The target is a bacterial cyclic nucleotide-binding domain-containing protein.

Target sequence: MNRLEMIGRFLSEGRNMMMNLDSECFCKRLKDELTFHFLRHKDIRTLSDFLGCRQVPAGEVLWKQGDACEYLAFIASGRVEVSKSTEFPGKNVIVGIYGAGSIVGELCLLKDQPRAVNVAALEATDLLILSKENFEQLMEQHPDVGARLLKGMLLTVSTRLDKAFERLTAVF

Starting minibinder: MKKKIKKEELEKLAKEFGFSEKEVKEFLKLKDELGDVSAERMFEIMVARAKEAFDKAKTSKEKRRYATILINIVYKVEEIVAKQ

Co-folded model of the target and the binder:
């Protein structure tokens, strides 16, 4: 049984999850996530105590540039649009559209800064939420799990970087 | 980035990403050795350095620092692409 199947079974059968997690949301979404690549089966059970689940409809604004930064989100299904304000008031530039397997708001966990971008759901979207407080507790109580999660997050973010570099080289 | 990066630009970016003064000086020395290099090439070098430093880091604080640097680079590249 591979790691993703193990996550799915654990989440669907482990209905006594400690956080505000919906077992359906958790189970279906985690088995497809690349971000958890470096986590062992035991680590995933540990991590699940620190995650929440959130479902948002199409069009819902998750946050705006300048908002307080309290959590990051793993996208389990659906798509979000990321945009940034321009020098022209009222005109935003679309930075990217990110679907299942991606993360948004990761800087929130790493430095104490306001949100750098606007994020809104383009369609019905299921999210796994990691609050700043829960991340700090994870790093304190299970630093090996936290380090592996960070490495998985960087793998996911690095994939975004590779695609961005391809666009730069294609602009001729 | 097809255009060549200037030393002043590289210094500003490396500091903005969160590299230390020592690391910034190492990038500037490398730029001098390489001569005319693209911004893309220097971004790739900075990413590789930060990834290596993340793997070698022995404390949670240093791992988080290099993770932040990597994400700052990603956001900057995405911003540049979006403005094209």
């Amino acid at each position: 049984m591979n790691r993703l199947e193990m996550i799915g079974r654990f989440l669907s059968e482990g209905r006594n999850m400690m956080m505000n997690l919906d077992s359906e949301c958790f189970c279906k979404r985690l088995k497809d996530e690349l971000t958890f690549h470096f986590l062992r089966h035991k680590d995933i059970r540990t991590l699940s105590d620190f995650l929440g689940c959130r479902q948002v409809p199409a069009g819902e604004v998750l946050w705006k540039q300048g908002d307080a930064c309290e959590y990051l989100a793993f996208i389990a299904s659906g798509r979000v649009e990321v945009s940034k304000s321009t020098e022209f008031p009222g005109k935003n530039v679309i930075v990217g559209i990110y679907g299942a397997g991606s993360i948004v708001g990761e800087l929130c966990l790493l430095k104490d800064q306001p949100r750098a971008v606007n994020v809104a759901a383009l369609e019905a979207t299921d999210l796994l939420i990691l609050s700043k407080e829960n991340f700090e507790q994870l790093m304190e109580q299970h630093p090996d799990v936290g380090a592996r999660l960070l490495k998985g997050m960087l793998l996911t973010v690095s994939t975004r970087l590779d695609k961005a570099f391809e666009r730069l080289t294609a602009v001729f | 980035m097809k255009k060549k990066i200037k030393k002043e630009e590289l210094e500003k970016l490396a500091k903005e990403f969160g590299f230390s003064e020592k690391e910034v000086k190492e990038f500037l020395k490398l730029k001098d050795e390489l001569g005319d290099v693209s911004a893309e090439r220097m971004f790739e070098i900075m990413v590789a350095r930060a990834k290596e430093a993340f793997d070698k880091a022995k404390t949670s604080k240093e791992k988080r620092r290099y993770a932040t640097i990597l994400i700052n680079i990603v956001y900057k590249v995405e911003e540049i692409v979006a403005k094209q």

Every structure and every verdict on binding here comes from computation, with no experimental measurement behind it.

The first mutant changes the binder's valine 77 to phenylalanine. Val77 sits in helix 4, against the target's Leu161, Ala164, Phe165 and Leu168. By the model, this mutant is less likely to bind, so the starting design remains the parent. There is no reliable pose to inspect, but the ring may be too bulky to fit against that target helix.

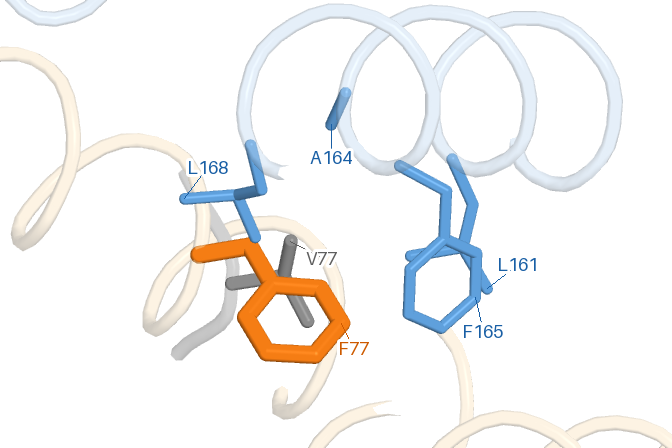
Valine 77 to phenylalanine near the target's Leu161, Ala164, Phe165 and Leu168, with the old side chain gray, the new one orange and target residues blue. Only one of the repeated predictions is pictured each time, with dashes for its possible hydrogen bonds; some don't hold up in repeat predictions, and the text doesn't count them.

Also in binder helix 4, tyrosine 75 goes to histidine. The tyrosine hydrogen-bonds to the target's Glu106 and lies against both that residue and Leu107. The mutant ranks far higher and becomes the parent. His75 keeps the hydrogen bond and the Leu107 contact, while no longer pressing on Glu106. A smaller ring probably satisfies the same polar partner with less crowding.

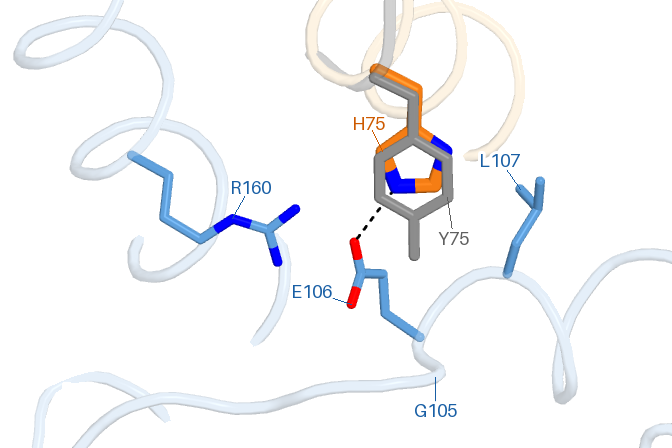
Tyrosine 75 to histidine, with the target's Glu106, Leu107 and Arg160.

Next is serine 60 to methionine, in the same binder helix, where the serine only grazes the target's Met139. This is predicted to be helpful, and it is carried forward. Met60 reaches the target's Met139, Pro143 and Ala147, and the binder's Glu79 also settles against target Lys84. The long, flexible side chain likely covers a hydrophobic patch that serine is too short to use.

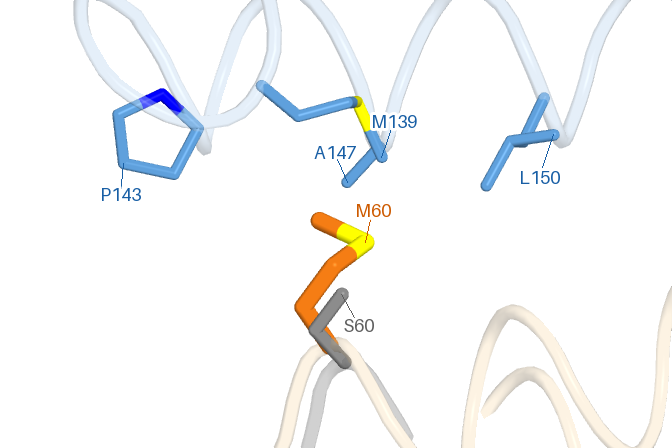
Serine 60 to methionine beside the target's Met139, Pro143 and Ala147.

The new methionine 60, resting on those three target residues, is then changed to phenylalanine. The result is much less likely to bind, by the model, and methionine stays. The ring keeps Met139 but trades Pro143 and Ala147 for the target's Phe135 and Leu150, while the binder's Gln84 loses target Leu168. Hydrophobicity alone seems insufficient here, since a rigid ring may be unable to follow the surface as methionine does.

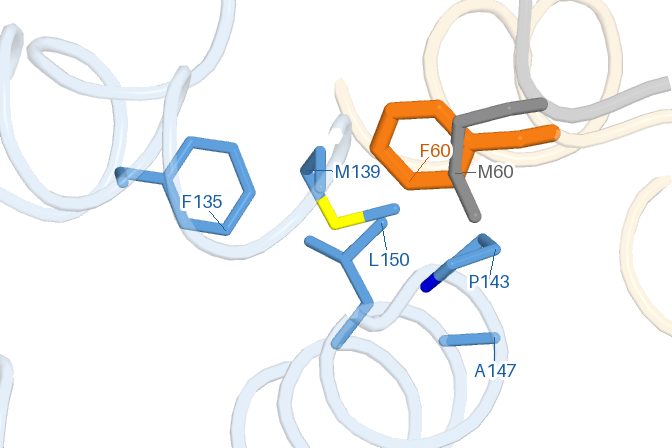
Methionine 60 to phenylalanine among the target's Phe135, Met139, Pro143, Ala147 and Leu150.

Back at binder position 77, the mutation is valine 77 to glycine. In the current parent, the valine touches the target's Leu161, Ala164 and Phe165. Glycine is predicted to be very helpful, and this mutant takes over as parent. Gly77 hardly meets Leu161 and Phe165, but the binder's Val81 now reaches Phe165. Binder residues Glu44, Val47 and Lys63 lose their contacts with target Phe165, Leu161 and Ala147, respectively.

Glycine usually costs helix stability, so something presumably outweighs that. With phenylalanine ranking below valine and glycine above it, my reading is that a side chain here keeps the two helices from seating comfortably.

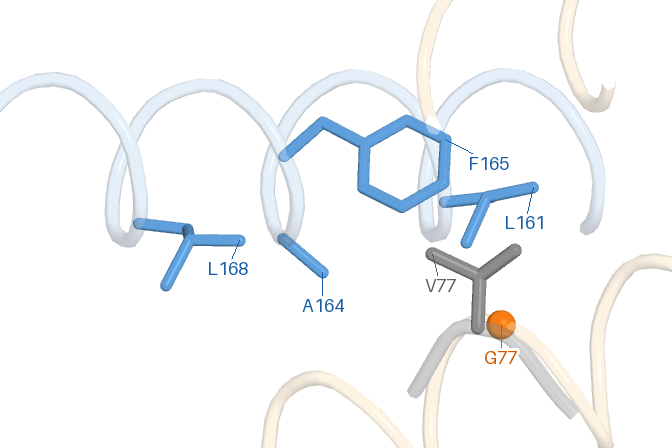
Valine 77 to glycine, facing the target's Leu161, Ala164, Phe165 and Leu168.

With Gly77 in place, the binder's methionine 60 goes back to serine, replacing the side chain that spans target Met139, Pro143 and Ala147. This ranks far lower than the parent. Ser60 again just brushes Met139, and Gln84 loses target Leu168. The binder's Lys63 and Arg64 pick up Ala147 and Met139, apparently without compensating. That supports the idea that this patch needs methionine's reach.

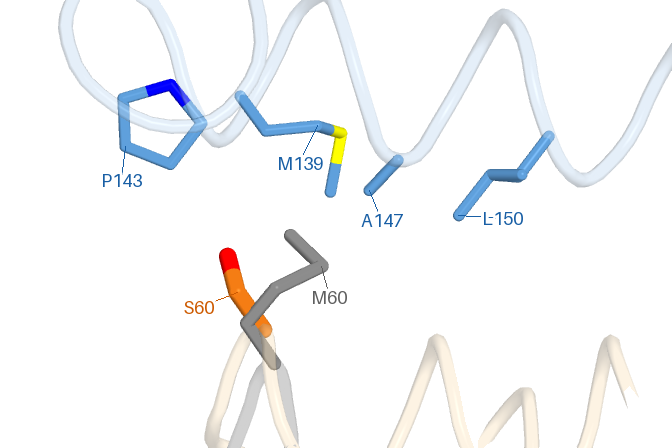
Methionine 60 to serine, with the target's Met139, Pro143 and Ala147.

In binder helix 3, glutamate 40 becomes threonine. The glutamate leans on the target's Phe165. The mutation is predicted to be harmless, with no real gain, so the parent keeps Glu40. Threonine touches the same ring, suggesting that this contact needs neither a negative charge nor a long side chain.

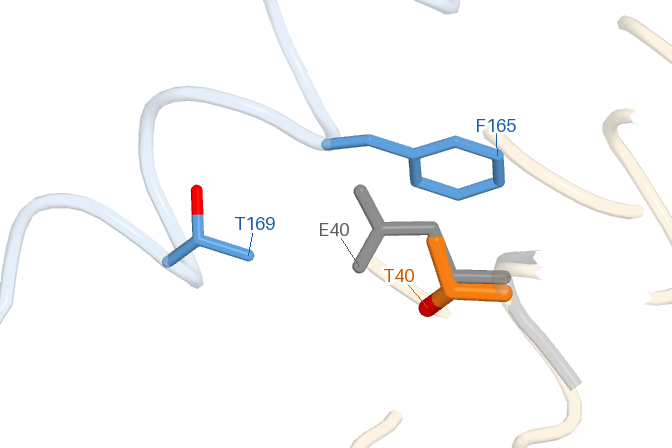
Glutamate 40 to threonine near the target's Phe165 and Thr169.

Further along that helix comes aspartate 55 to tryptophan. Asp55 forms a salt bridge with the target's Lys151. The model makes this mutant far less likely to bind, and it is dropped. Trp55 lies against the lysine but cannot pair with its charge. The binder's Met60 also loses target Pro143, although Arg64 gains a hydrogen bond to the backbone of target Leu109. The lost charge pair is a plausible cause, and the added bulk may contribute.

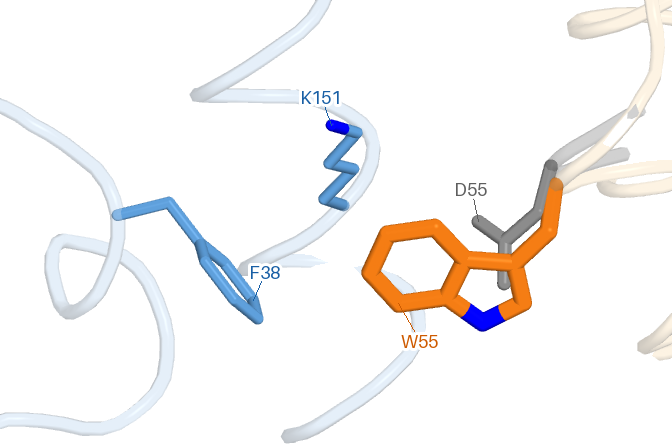
Aspartate 55 to tryptophan, with the target's Phe38 and Lys151.

Another mutant takes glutamate 78 to aspartate in binder helix 4. Glu78 hydrogen-bonds to the target's Tyr98 and lies along Arg160, forming a salt bridge with it. The swap is predicted to be very harmful and is not kept. The pose shifts, with Asp78 touching target Val95 and pairing with Arg167 instead. The binder's Lys3 and Ile5 find target Phe172, but its Glu79 loses the salt bridge to Lys84, and Glu40 and Val81 lose Phe165 and Ala164. Aspartate has the same charge but is one methylene shorter, probably too short to serve Tyr98 and Arg160 together.

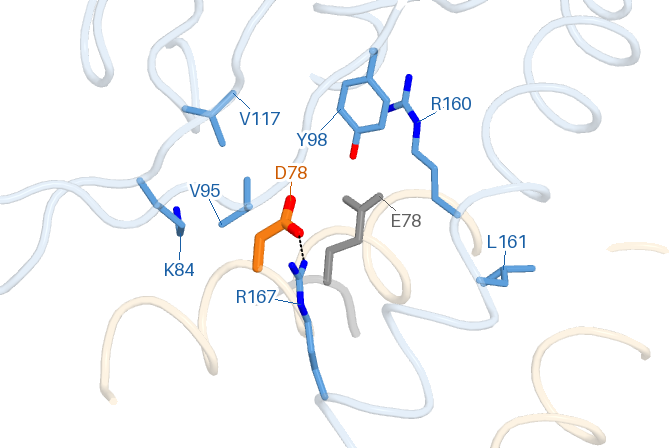
Glutamate 78 to aspartate among the target's Val95, Tyr98, Arg160 and Arg167.

One helical turn later, the binder's valine 81 is changed to arginine. The valine nestles against target Ala164, Phe165 and Leu168. This mutant ranks well below the parent. Arg81 ends up against the target's Arg167, putting two positive charges together. Several N-terminal binder residues gain contact with target Phe172, while the salt bridge from Asp55 to target Lys151 disappears. Charge repulsion and the loss of a compact hydrophobic contact likely both matter.

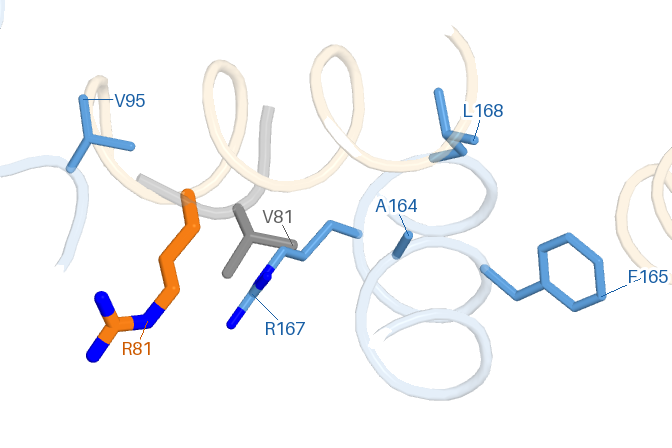
Valine 81 to arginine, with the target's Ala164, Phe165, Arg167 and Leu168.

In binder helix 3, phenylalanine 54 goes to glutamine. The ring sits against the target's Leu150, Lys151 and Leu154. By the model, binding becomes much less likely, so Phe54 stays. Of those partners, Gln54 keeps only Leu154. The binder's Ala67 picks up Leu150 and Arg64 bonds to the Leu109 backbone, but Gln84 loses Leu168. A polar amide is probably a poor substitute for a broad ring on this largely greasy surface.

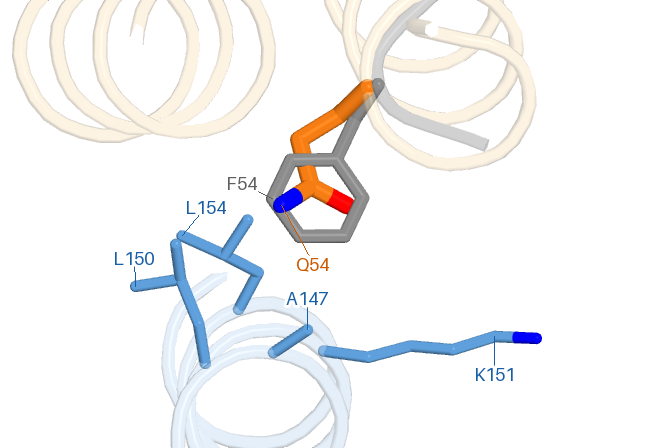
Phenylalanine 54 to glutamine beside the target's Leu150, Lys151 and Leu154.

The next mutation is phenylalanine 43 to proline, in the same binder helix. Phe43 rests on the target's Phe165. Proline is predicted to be strongly harmful, and the parent is unchanged. The binder shifts, bringing Pro43 against target Phe165, Leu168 and Phe172, while Asp55 loses its salt bridge to Lys151 and Arg64 loses Leu110. Proline cannot donate a backbone hydrogen bond and may distort the helix. It also removes an aromatic contact, and this mutant cannot separate the two effects.

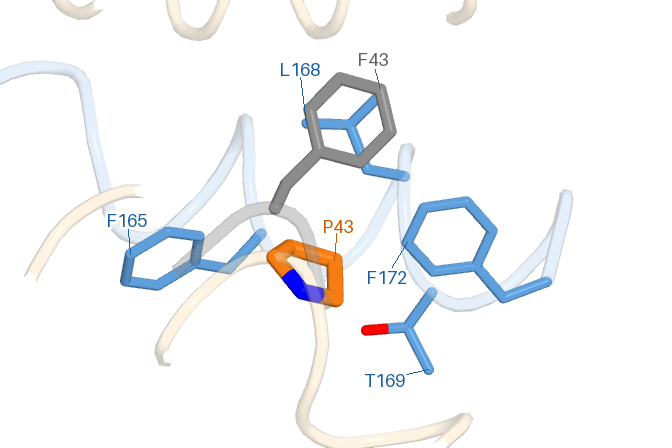
Phenylalanine 43 to proline near the target's Phe165, Leu168 and Phe172.

In binder helix 4, arginine 64 becomes lysine. The arginine touches the target's Leu110 and forms a salt bridge with Glu136. The two designs rank about level, and Arg64 is retained. Lys64 keeps Leu110 and adds target Met139, but lacks the salt bridge. Either that bridge contributes little, or the extra nonpolar contact offsets its loss.

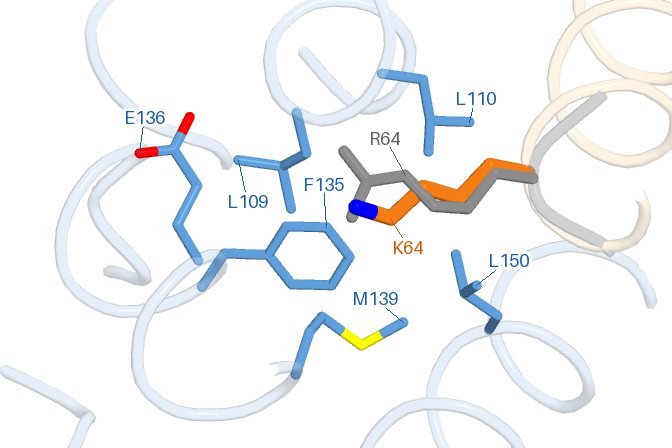
Arginine 64 to lysine, with the target's Leu110, Glu136 and Met139.

Then the binder's isoleucine 73 is changed to valine. Ile73, also in helix 4, makes only glancing contact with the target's Leu161. The mutant is about as likely to bind as the parent, by the model, and is not adopted. Val73 has no consistent target partner, while the binder's Glu44 regains target Phe165. The position seems peripheral enough for one carbon to matter little.

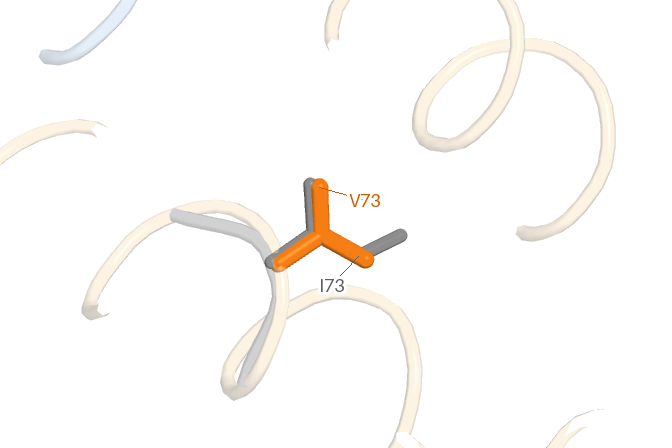
Isoleucine 73 to valine, with no target residue near enough to draw.

Returning to binder position 54, the mutation is phenylalanine 54 to tyrosine, which adds a hydroxyl to the ring lying on target Leu150, Lys151 and Leu154. It ranks far lower and is set aside. Tyr54 keeps all three contacts and even hydrogen-bonds to the backbone of target Ala147, so the contacts do not explain the drop. Possibly, fitting a hydroxyl into this snug, nonpolar site costs more than the bond returns.

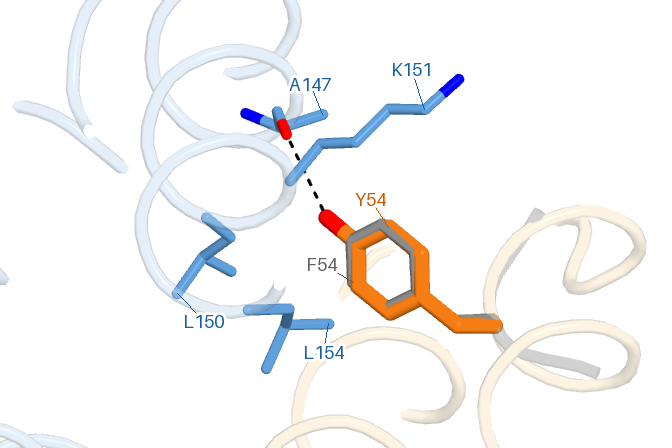
Phenylalanine 54 to tyrosine, with the target's Ala147, Leu150, Lys151 and Leu154.

In binder helix 4, valine 74 goes to serine. The valine contacts the target's Val157 and Leu161. This is predicted to be harmful, so valine stays. Ser74 touches the same two residues, and the binder's Glu78 adds a contact with Leu161. A small polar side chain probably covers this hydrophobic pair less well, even though its partners are unchanged.

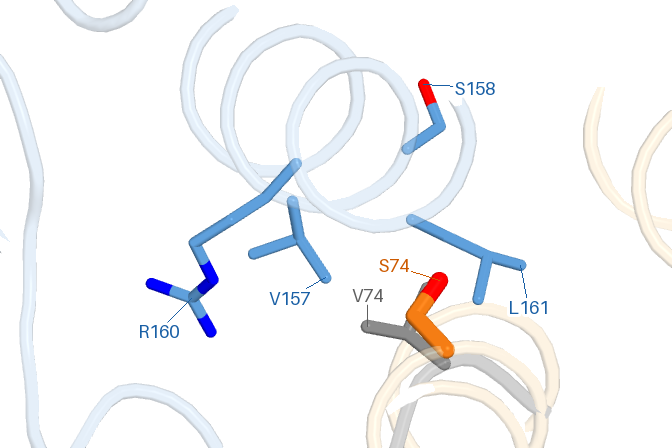
Valine 74 to serine beside the target's Val157 and Leu161.

The binder's phenylalanine 54, with its ring on target Leu150, Lys151 and Leu154, is also changed to methionine. By the model, the mutant is far less likely to bind, and it is not carried forward. No trustworthy pose emerges, so its contacts are unknown. Taken with glutamine and tyrosine, the result suggests that this site needs both the flat shape and the nonpolar character of phenylalanine.

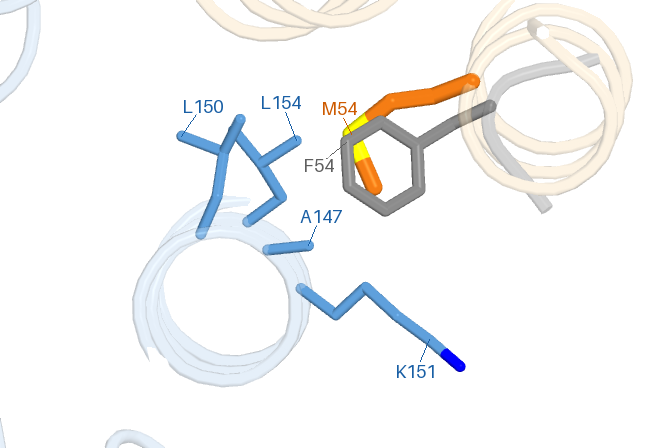
Phenylalanine 54 to methionine, with the target's Ala147, Leu150, Lys151 and Leu154.

The best design overall carries three mutations: serine 60 to methionine, tyrosine 75 to histidine and valine 77 to glycine. It ranks far higher than the starting design, and its interface is predicted with confidence.

Final sequence: MKKKIKKEELEKLAKEFGFSEKEVKEFLKLKDELGDVSAERMFEIMVARAKEAFDKAKTMKEKRRYATILINIVHKGEEIVAKQ

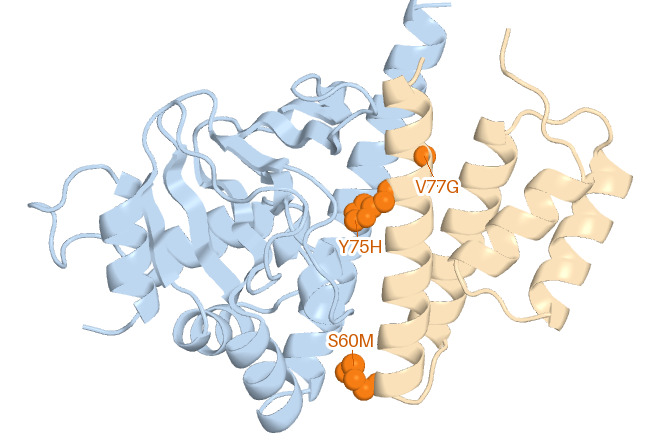
The whole final complex, with the target pale blue, the binder pale orange and the side chains that differ from the start as orange spheres.

The predictions favor a binder whose helices 3 and 4 cover the target's hydrophobic face from Leu150 to Leu168 with closely fitted side chains. That means phenylalanine at binder position 54, compact nonpolar residues at 74 and 81, and glycine at 77 to leave room. They also favor flexible methionine at 60 for the target's Met139, Pro143 and Ala147, and keeping Phe43 against target Phe165. Binder residues Ala67, Leu70 and Ile71 touch target Leu154 as well, but were never varied.

For polar contacts, the model prefers His75 for the target's Glu106, Asp55 for Lys151, and the full length of Glu78 for Tyr98 and Arg160. Binder positions 40, 64 and 73 tolerate the modest substitutions tried. The predictions argue against bulk at 77, a rigid ring or a short serine at 60, polar groups at 54 or 74, a positive charge at 81 near target Arg167, and proline at 43. Even methionine at 54 and aspartate at 78 rank far lower, so shape and reach appear to matter as much as chemical class.